Antibody Fv edits against a DUF5666 domain-containing protein

The starting design is an antibody Fv that sits across loops and neighbouring strands of its target, a DUF5666 domain-containing protein. All structures and outcomes here are computed rather than measured, so read each binding effect as a prediction.

Target: MASAPKAFYRAALPTALTAVYTVPAAGQAVITNIVATNSATTSASVTVRLGGVPLLANVGIAPHGVLTLDVRQVLNAGDKIEVQGNAAQALTHISGVEVS

Starting design: VH: QVQLVESGGGVVRPGRSLRLSCAASGFTFSDYGMNWVRQAPGKGLEWVAYISYYGDLKYYRDSVKGRFTISRDDSKNTLYLQMNSLRTEDTAVYYCARNTELQVSPPFPANVMDVWGLGTTVTVSS VL: DIVMTQSPLSLSVTPGEPASISCRSSQSLLNYGGLSLLDWYLQKPGHSPQLLIYLAKYRFSGVPDRFSGSGSGTEYTLKISRVEAEDVGVYYCMQGYSIPYTFGQGTKLEIK

Backbone model:
């Protein structure tokens, strides 16, 4: 068994729902932290789905605001992280541990 | 072959309603987000609405919010646009378009409208 | 909303000669991954639109290599190295950076 820290996502959010990580066939992942920061003068929205189920569902972030989540969300082999936002300026960090 | 075919257009008076349908074939409809895009006579393209592949995330252009509803029925491979309180400025050819994720290097999902329907005409006039 | 401005709005080209279409956005379309969220579409006469170029520079499947895209930030260019008769139609740039998605006004390409 190997356990390594991993940045699962670090980018602006796509405006169409998009799978950005899939857990390898023989592995697991644990999401430990999500931070989304809105650098725009208008509200941003953030959607994050884990294993096909919304963890954050179209959650609003005020202009220049930030969303911070400390979690321990387990993903099993084949599970996906899917993300979406209303604009590409909501910069989102999804971090945790990949277990193989 | 991948195909999208719209129907449900027609001629109606202002204030009335129409429901457009977009029948999908040749691909797994439930894997793809969908868009409606319209084009007024002699004018350019105008994006109208988006629905995610789960059907729960929807976005609209401001001029149609509260009047139009995008929806999907994956068991029928069909996308819908319910258009209420129609106005003369809604007169257009309406296209459905499939949202497809293309892979690029470095890895970032490119979301594009890669397959377009044939269009259905909506005319709103008194 | 992000305003997309195309120039020229109309273009007549002798077959075999190059063509160039510009698109400017009211704000940067560049994401932090270094990719510009700008697509090009062609609508041939009597047809629905078809995708040509995505992320400013990548040719979509089946698009001839005489089409190329360039640009970043707020300024983008579509080039056709040698215009052919089947290239006639209206060319649109579109930003995918933020909702609502917005198109340029279109550039009509004709053969003289």
């Amino acid at each position: 068994m190997a356990s390594a820290p991993k940045a699962f996502y670090r980018a602006a959010l796509p405006t169409a729902l998009t799978a950005v990580y899939t857990v390898p066939a023989a592995g697991q992942a644990v999401i430990t932290n999500i931070v989304a920061t809105n650098s725009a003068t208008t509200s941003a929205s953030v959607t994050v789905r884990l294993g096909g189920v919304p963890l954050l569902a179209n959650v609003g972030i005020a202009p220049h605001g930030v969303l911070t989540l400390d979690v321990r969300q387990v993903l099993n082999a084949g599970d996906k992280i899917e993300v979406q936002g209303n604009a590409a300026q909501a910069l989102t960090h999804i971090s945790g541990v990949e277990v193989s | 072959q991948v195909q999208l075919v719209e129907s449900g257009g027609g001629v109606v008076r202002p204030g009335r309603s129409l429901r457009l349908s977009c029948a999908a074939s040749g691909f797994t409809f439930s894997d793809y987000g969908m868009n409606w895009v319209r084009q007024a006579p002699g004018k350019g393209l105008e994006w109208v609405a988006y629905i995610s592949y789960y059907g729960d995330l929807k976005y609209y252009r401001d001029s149609v919010k509260g009047r139009f509803t995008i929806s999907r029925d994956d068991s029928k491979n069909t996308l819908y646009l319910q258009m209420n309180s129609l106005r003369t400025e809604d007169t257009a050819v309406y296209y459905c378009a499939r949202n497809t994720e293309l892979q690029v290097s470095p890895p970032f999902p490119a979301n594009v409208m890669d397959v377009w329907g044939l269009g259905t005409t909506v005319t709103v006039s008194s | 909303d992000i305003v997309m401005t195309q120039s020229p709005l109309s273009l007549s080209v002798t077959p075999g000669e190059p063509a160039s279409i510009s698109c400017r956005s009211s704000q940067s379309l560049l994401n932090y991954g270094g990719l510009s969220l700008l697509d090009w579409y062609l609508q041939k006469p009597g047809h629905s639109p078809q995708l040509l170029i995505y992320l400013a520079k990548y040719r979509f499947s089946g698009v001839p290599d005489r089409f190329s895209g360039s640009g970043s930030g707020t300024e983008y260019t579509l080039k056709i190295s040698r215009v052919e008769a089947e290239d006639v139609g209206v060319y649109y740039c579109m930003q995918g950076y933020s909702i609502p998605y917005t198109f340029g006004q279109g550039t009509k390409l004709e053969i003289k």

HC and LC mark the binder's heavy and light chains, each numbered sequentially. CDR-H2 covers target A16, L17 and the strands carrying R49 and E82. CDR-H3 meets target P14 and T18, while CDR-L3 lies along target T15 and N86 to A88. Each mutant is made from the working design, meaning the best so far, and compared with it.

1. HC N99→R replaces a residue that only grazes target A16. The binder is predicted to end up binding far worse. No reliable pose emerges, but arginine may be too bulky this close to the target loop.

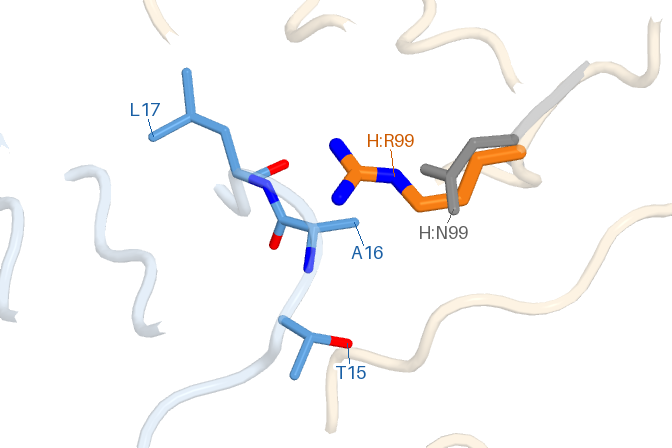
HC N99→R laid onto the earlier pose, with the old side chain gray, the new one orange and target T15, A16 and L17 blue. These views use one predicted model apiece and draw its polar contacts as dashes; some don't hold up in repeat predictions, and the text doesn't count them.

2. HC Y53→L changes a tyrosine that packs against target L17 and hydrogen-bonds to E82. The mutant is modelled as a badly compromised binder. Its placement is uncertain, and losing both ring and hydroxyl is the likely cost.

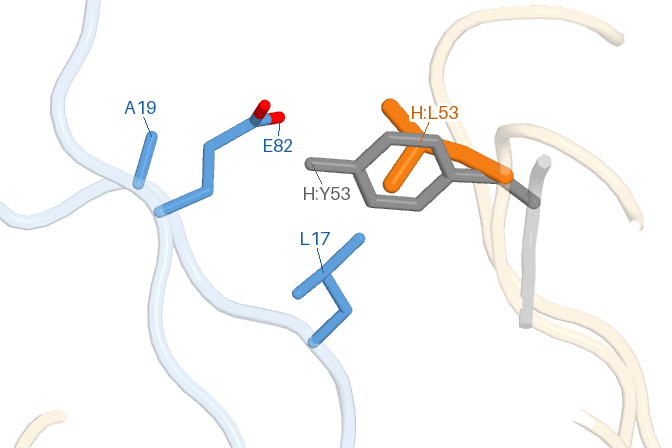
HC Y53→L with target L17, A19 and E82.

3. HC Y50→I + HC F108→L replaces two aromatics. The tyrosine rests on target A16 and bonds to the L17 backbone, while the phenylalanine brushes target Y9, A11 and A12. If these edits go ahead, the working design is expected to remain much the better binder. Without a dependable pose, the missing hydroxyl is only a suspect.

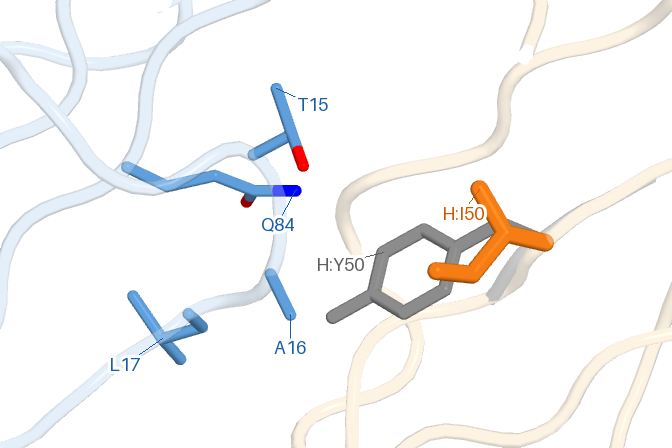
HC Y50→I on the earlier pose, with target T15, A16, L17 and Q84.

4. HC Y50→D + HC Y54→M alters that same tyrosine and another, which lies against target L17 and R49 and hydrogen-bonds to E82. Afterwards, the predicted hold on the target is far looser. The pose is unresolved, and either lost tyrosine could be responsible.

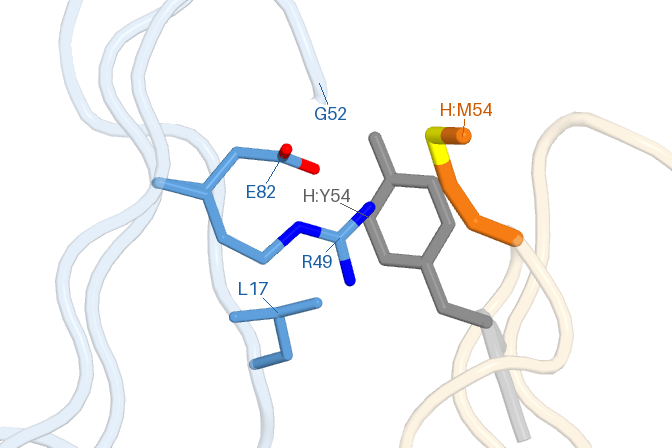
HC Y54→M with target L17, R49, G52 and E82.

5. LC S98→D + LC I99→L changes a serine touching target A87 and an isoleucine that meets target T15 and pairs backbones with N86. The pair produces much looser computed binding. No pose is convincing, though added charge or altered branching could disturb that pairing.

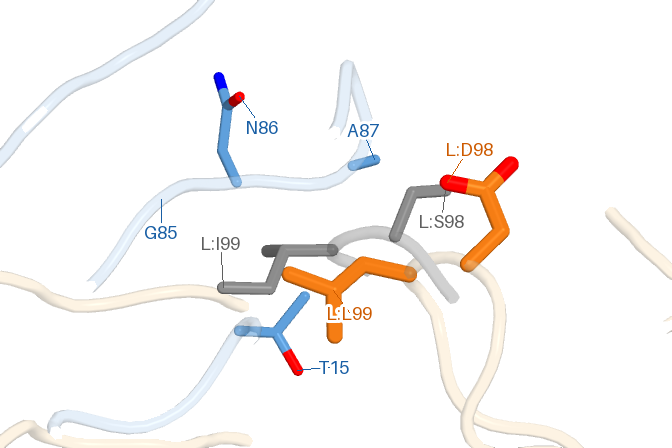
LC S98→D + LC I99→L with target T15, G85, N86 and A87.

6. HC P109→F + LC Y97→V replaces a proline against target P14 and T18, and a tyrosine whose backbone bonds to target A88. Predicted affinity is sharply reduced. The new contacts are unclear, and either edit might reshape its loop.

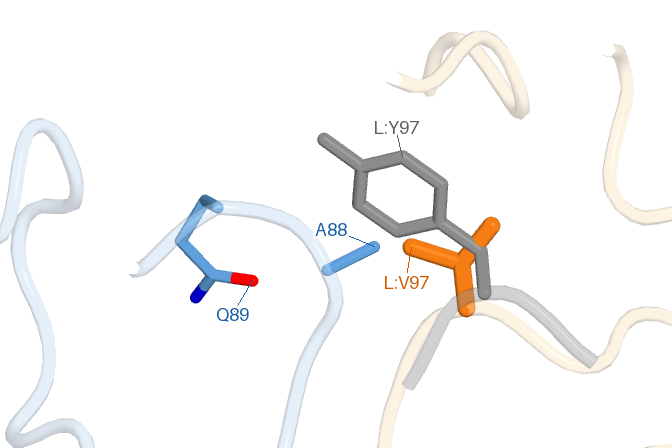
LC Y97→V on the earlier pose, with target A88 and Q89.

7. HC Y54→K + LC S98→A changes residues contacting target L17, R49 and E82, and target A87, respectively. The binder ends up far worse in the prediction, with no settled pose. Lysine could be unwelcome beside target R49, but its effect is not isolated.

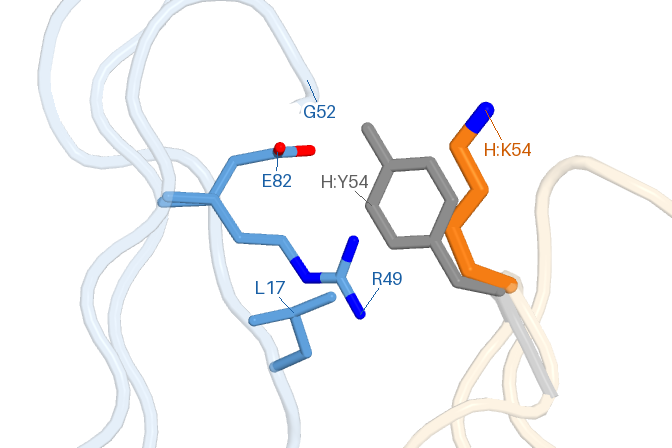
HC Y54→K on the earlier pose, with target L17, R49, G52 and E82.

8. HC S52→Y + HC Y53→I edits neighbours that both touch target L17, the second also bonding to target E82. This mutant is computed to be a much poorer binder. It cannot be placed reliably, so crowding and the lost hydrogen bond both remain possible causes.

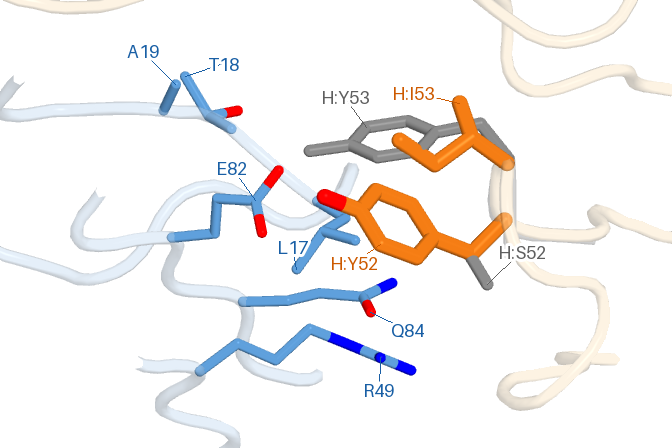
HC S52→Y + HC Y53→I on the earlier pose, with target L17, T18, A19, R49, E82 and Q84.

9. HC L57→R replaces a leucine lying on target T47 and Q84. The working design is predicted to stay far ahead as a binder. The mutant's pose is doubtful, but a long, charged side chain probably suits this packing site poorly.

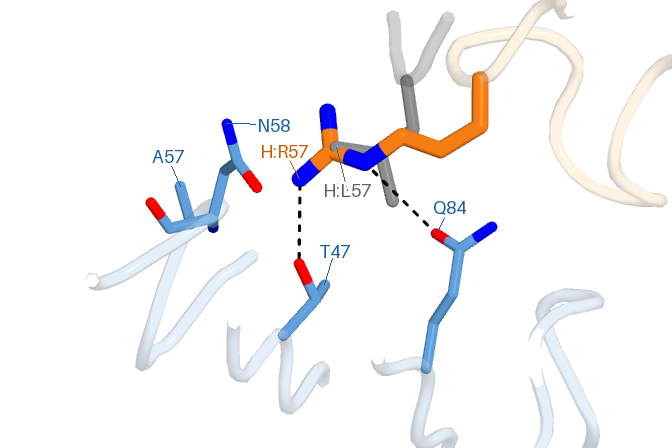
HC L57→R with target T47, A57, N58 and Q84.

10. HC Y54→F keeps the ring that meets target L17 and R49 and removes the hydroxyl that bonds to E82. After this edit, the modelled grip is much looser. There is no trustworthy pose, yet so small a change suggests that the hydroxyl itself matters.

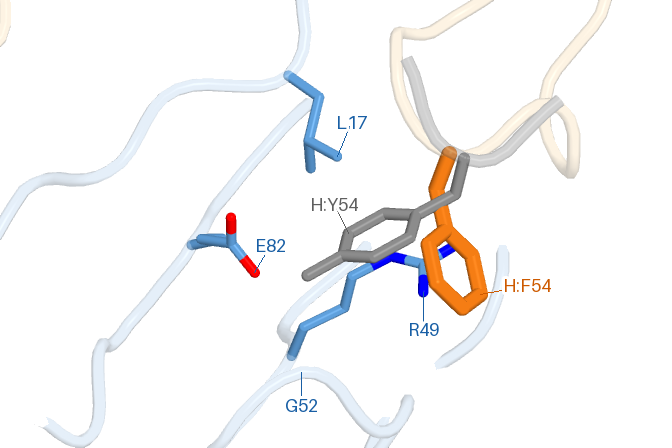
HC Y54→F on the earlier pose, with target L17, R49, G52 and E82.

11. HC Y54→Q puts a flexible amide in place of the same ring beside target L17, R49 and E82. It produces far looser predicted binding and no clear placement. Hydrogen-bonding ability alone seems insufficient, perhaps because the ring both packs and aims the donor.

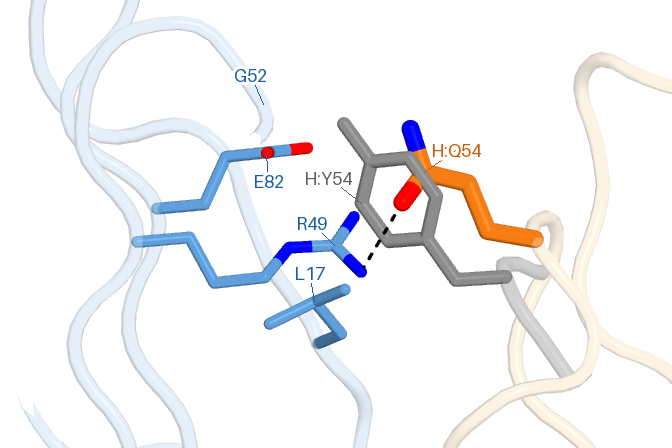
HC Y54→Q with target L17, R49, G52 and E82.

12. HC S52→D + LC K57→S changes a serine against target L17 and a CDR-L2 lysine with no lasting target contact. Predicted affinity is greatly improved, and both edits enter the working design. The aspartate still touches target L17, the new serine makes no steady contact, and LC I99 loses its packing against target N86. These contacts don't explain the gain. A more negative binder or better-organized loops might, but neither edit can be credited alone.

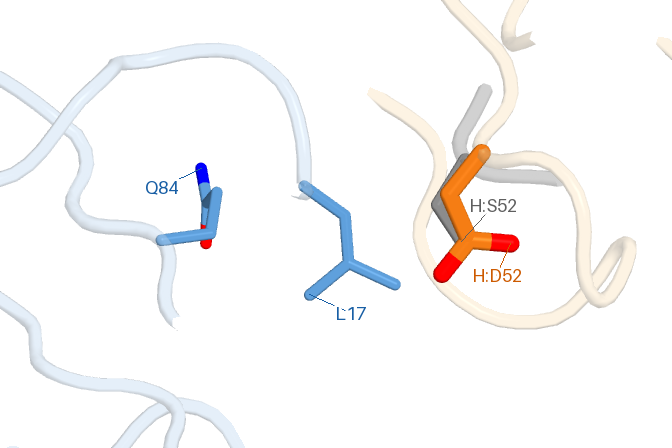
HC S52→D with target L17 and Q84.

13. LC Y32→F removes the hydroxyl from a ring resting on target L91. The binder is predicted to bind about as well as before, and the edit is not kept. Phenylalanine retains that contact and also reaches target S39, suggesting that the ring is enough here.

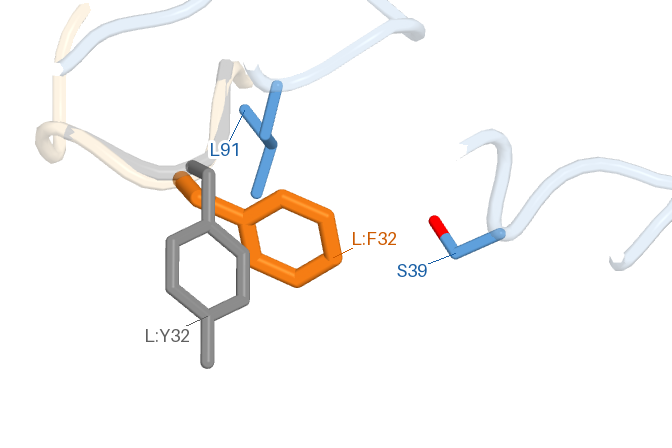
LC Y32→F with target S39 and L91.

14. HC Y53→K replaces the tyrosine that packs on target L17 and bonds to E82. The mutant is modelled as a severely compromised binder. Lysine forms a salt bridge with target E82, but its position no longer packs on target L17, and HC P109 loses target P14. A charge pair apparently cannot make up for the ring's fit.

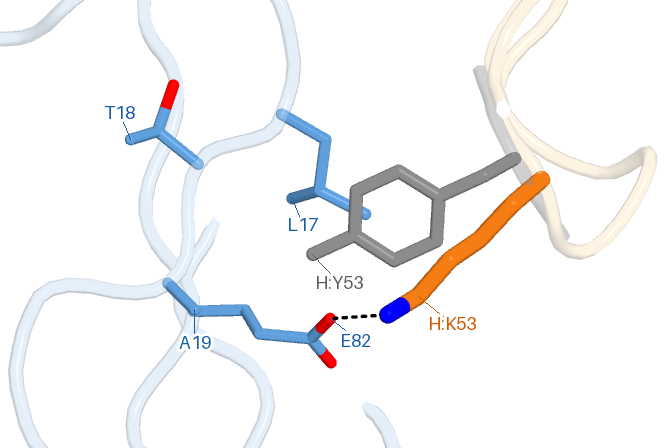
HC Y53→K with target L17, T18, A19 and E82.

15. LC S98→W puts an indole where serine touches target A87. With this edit, the working design is expected to be the better binder by a wide margin. No firm pose results, though the bulk could disrupt the backbone hydrogen bonds on either side.

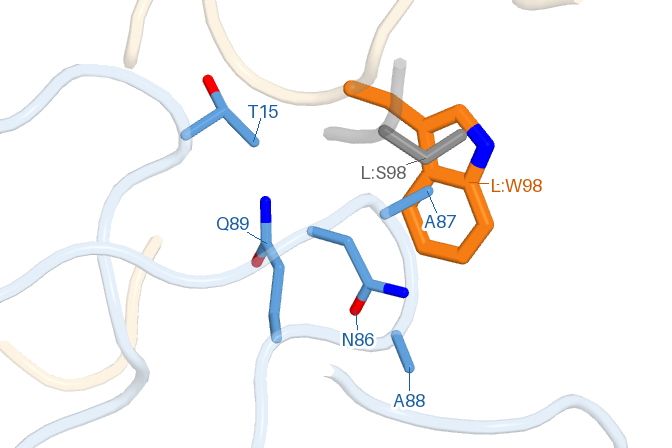
LC S98→W with target T15, N86, A87, A88 and Q89.

16. HC Y54→I replaces a tyrosine now lying against target L17, R49 and G52 while bonding to E82. Afterwards, the binder is predicted to hold on far more loosely. The geometry is uncertain, but as with the other replacements here, the site seems to need ring and hydroxyl together.

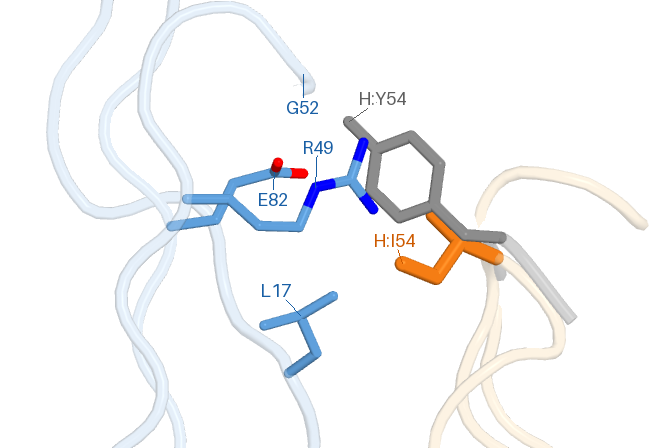
HC Y54→I with target L17, R49, G52 and E82.

17. LC Y101→P changes a tyrosine that packs against and hydrogen-bonds to target T15. It produces much looser computed binding. Proline makes no steady contact, the pose shifts, and HC Y59 loses its contacts with target N58 and Q84. The lost hold on target T15 and a constrained CDR-L3 backbone are plausible causes.

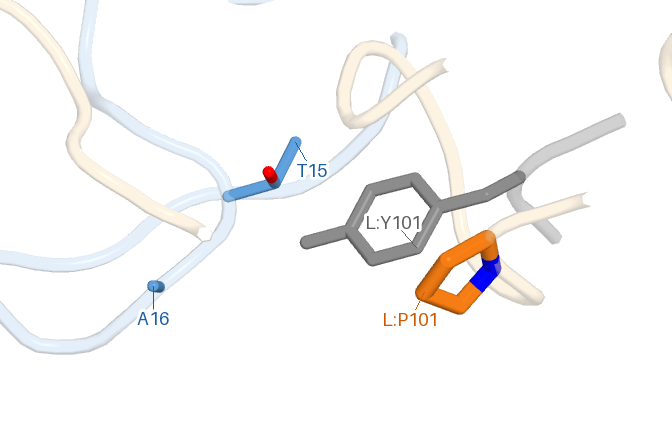
LC Y101→P with target T15 and A16.

18. HC G33→N adds a side chain at a CDR-H1 position with no consistent target contact. Predicted affinity is improved, and the edit is kept. Asparagine hydrogen-bonds to the backbone of target L17, HC Y50 gains packing and a hydrogen bond with target Q84, and LC I99 packs against target N86 again. These gains probably outweigh HC Y59 letting go of target N58 and Q84.

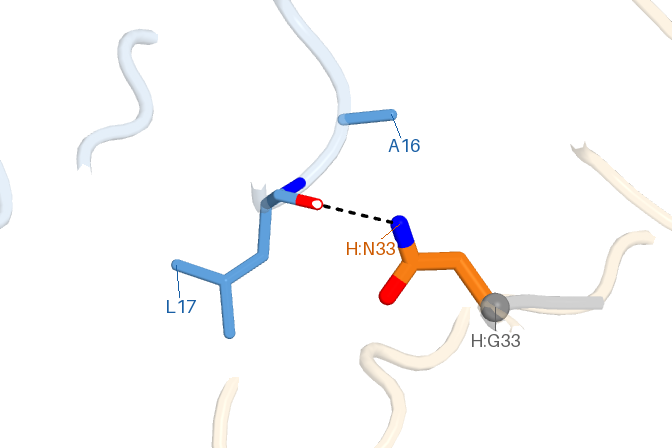
HC G33→N with target A16 and L17.

The best design overall carries HC G33→N + HC S52→D + LC K57→S. It is predicted to bind far better than the start, with a confidently modelled interface.

Final design: VH: QVQLVESGGGVVRPGRSLRLSCAASGFTFSDYNMNWVRQAPGKGLEWVAYIDYYGDLKYYRDSVKGRFTISRDDSKNTLYLQMNSLRTEDTAVYYCARNTELQVSPPFPANVMDVWGLGTTVTVSS VL: DIVMTQSPLSLSVTPGEPASISCRSSQSLLNYGGLSLLDWYLQKPGHSPQLLIYLASYRFSGVPDRFSGSGSGTEYTLKISRVEAEDVGVYYCMQGYSIPYTFGQGTKLEIK

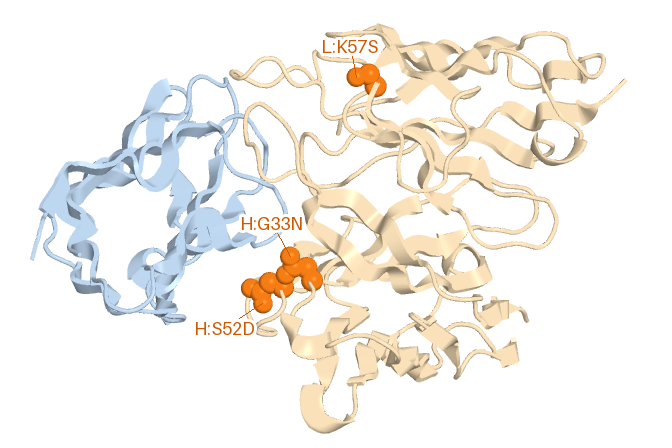
The whole final complex, with the target pale blue, the binder pale orange and side chains that differ from the start as orange spheres.

For this target, the predictions favor tyrosines at HC 53 and 54, packing against target L17 while hydrogen-bonding to E82. They also favor polar partners for the target L17 backbone, supplied by HC N33 and HC Y50, although the latter is only edited in pairs. Leucine is preferred over arginine at HC 57, and HC D52 and LC S57 are best kept together. The salt bridge from HC D56 to target R49 persists but is untested.

On the light chain, the models favor LC Y101 against target T15 and a small serine at LC 98, between the backbone bonds to target N86 and A88. Either tyrosine or phenylalanine serves at LC 32. They argue against bulky replacements at HC 99 or LC 98, proline at LC 101, and trading either tyrosine at target E82 for a side chain that offers only packing, only a hydrogen bond or only a complementary charge.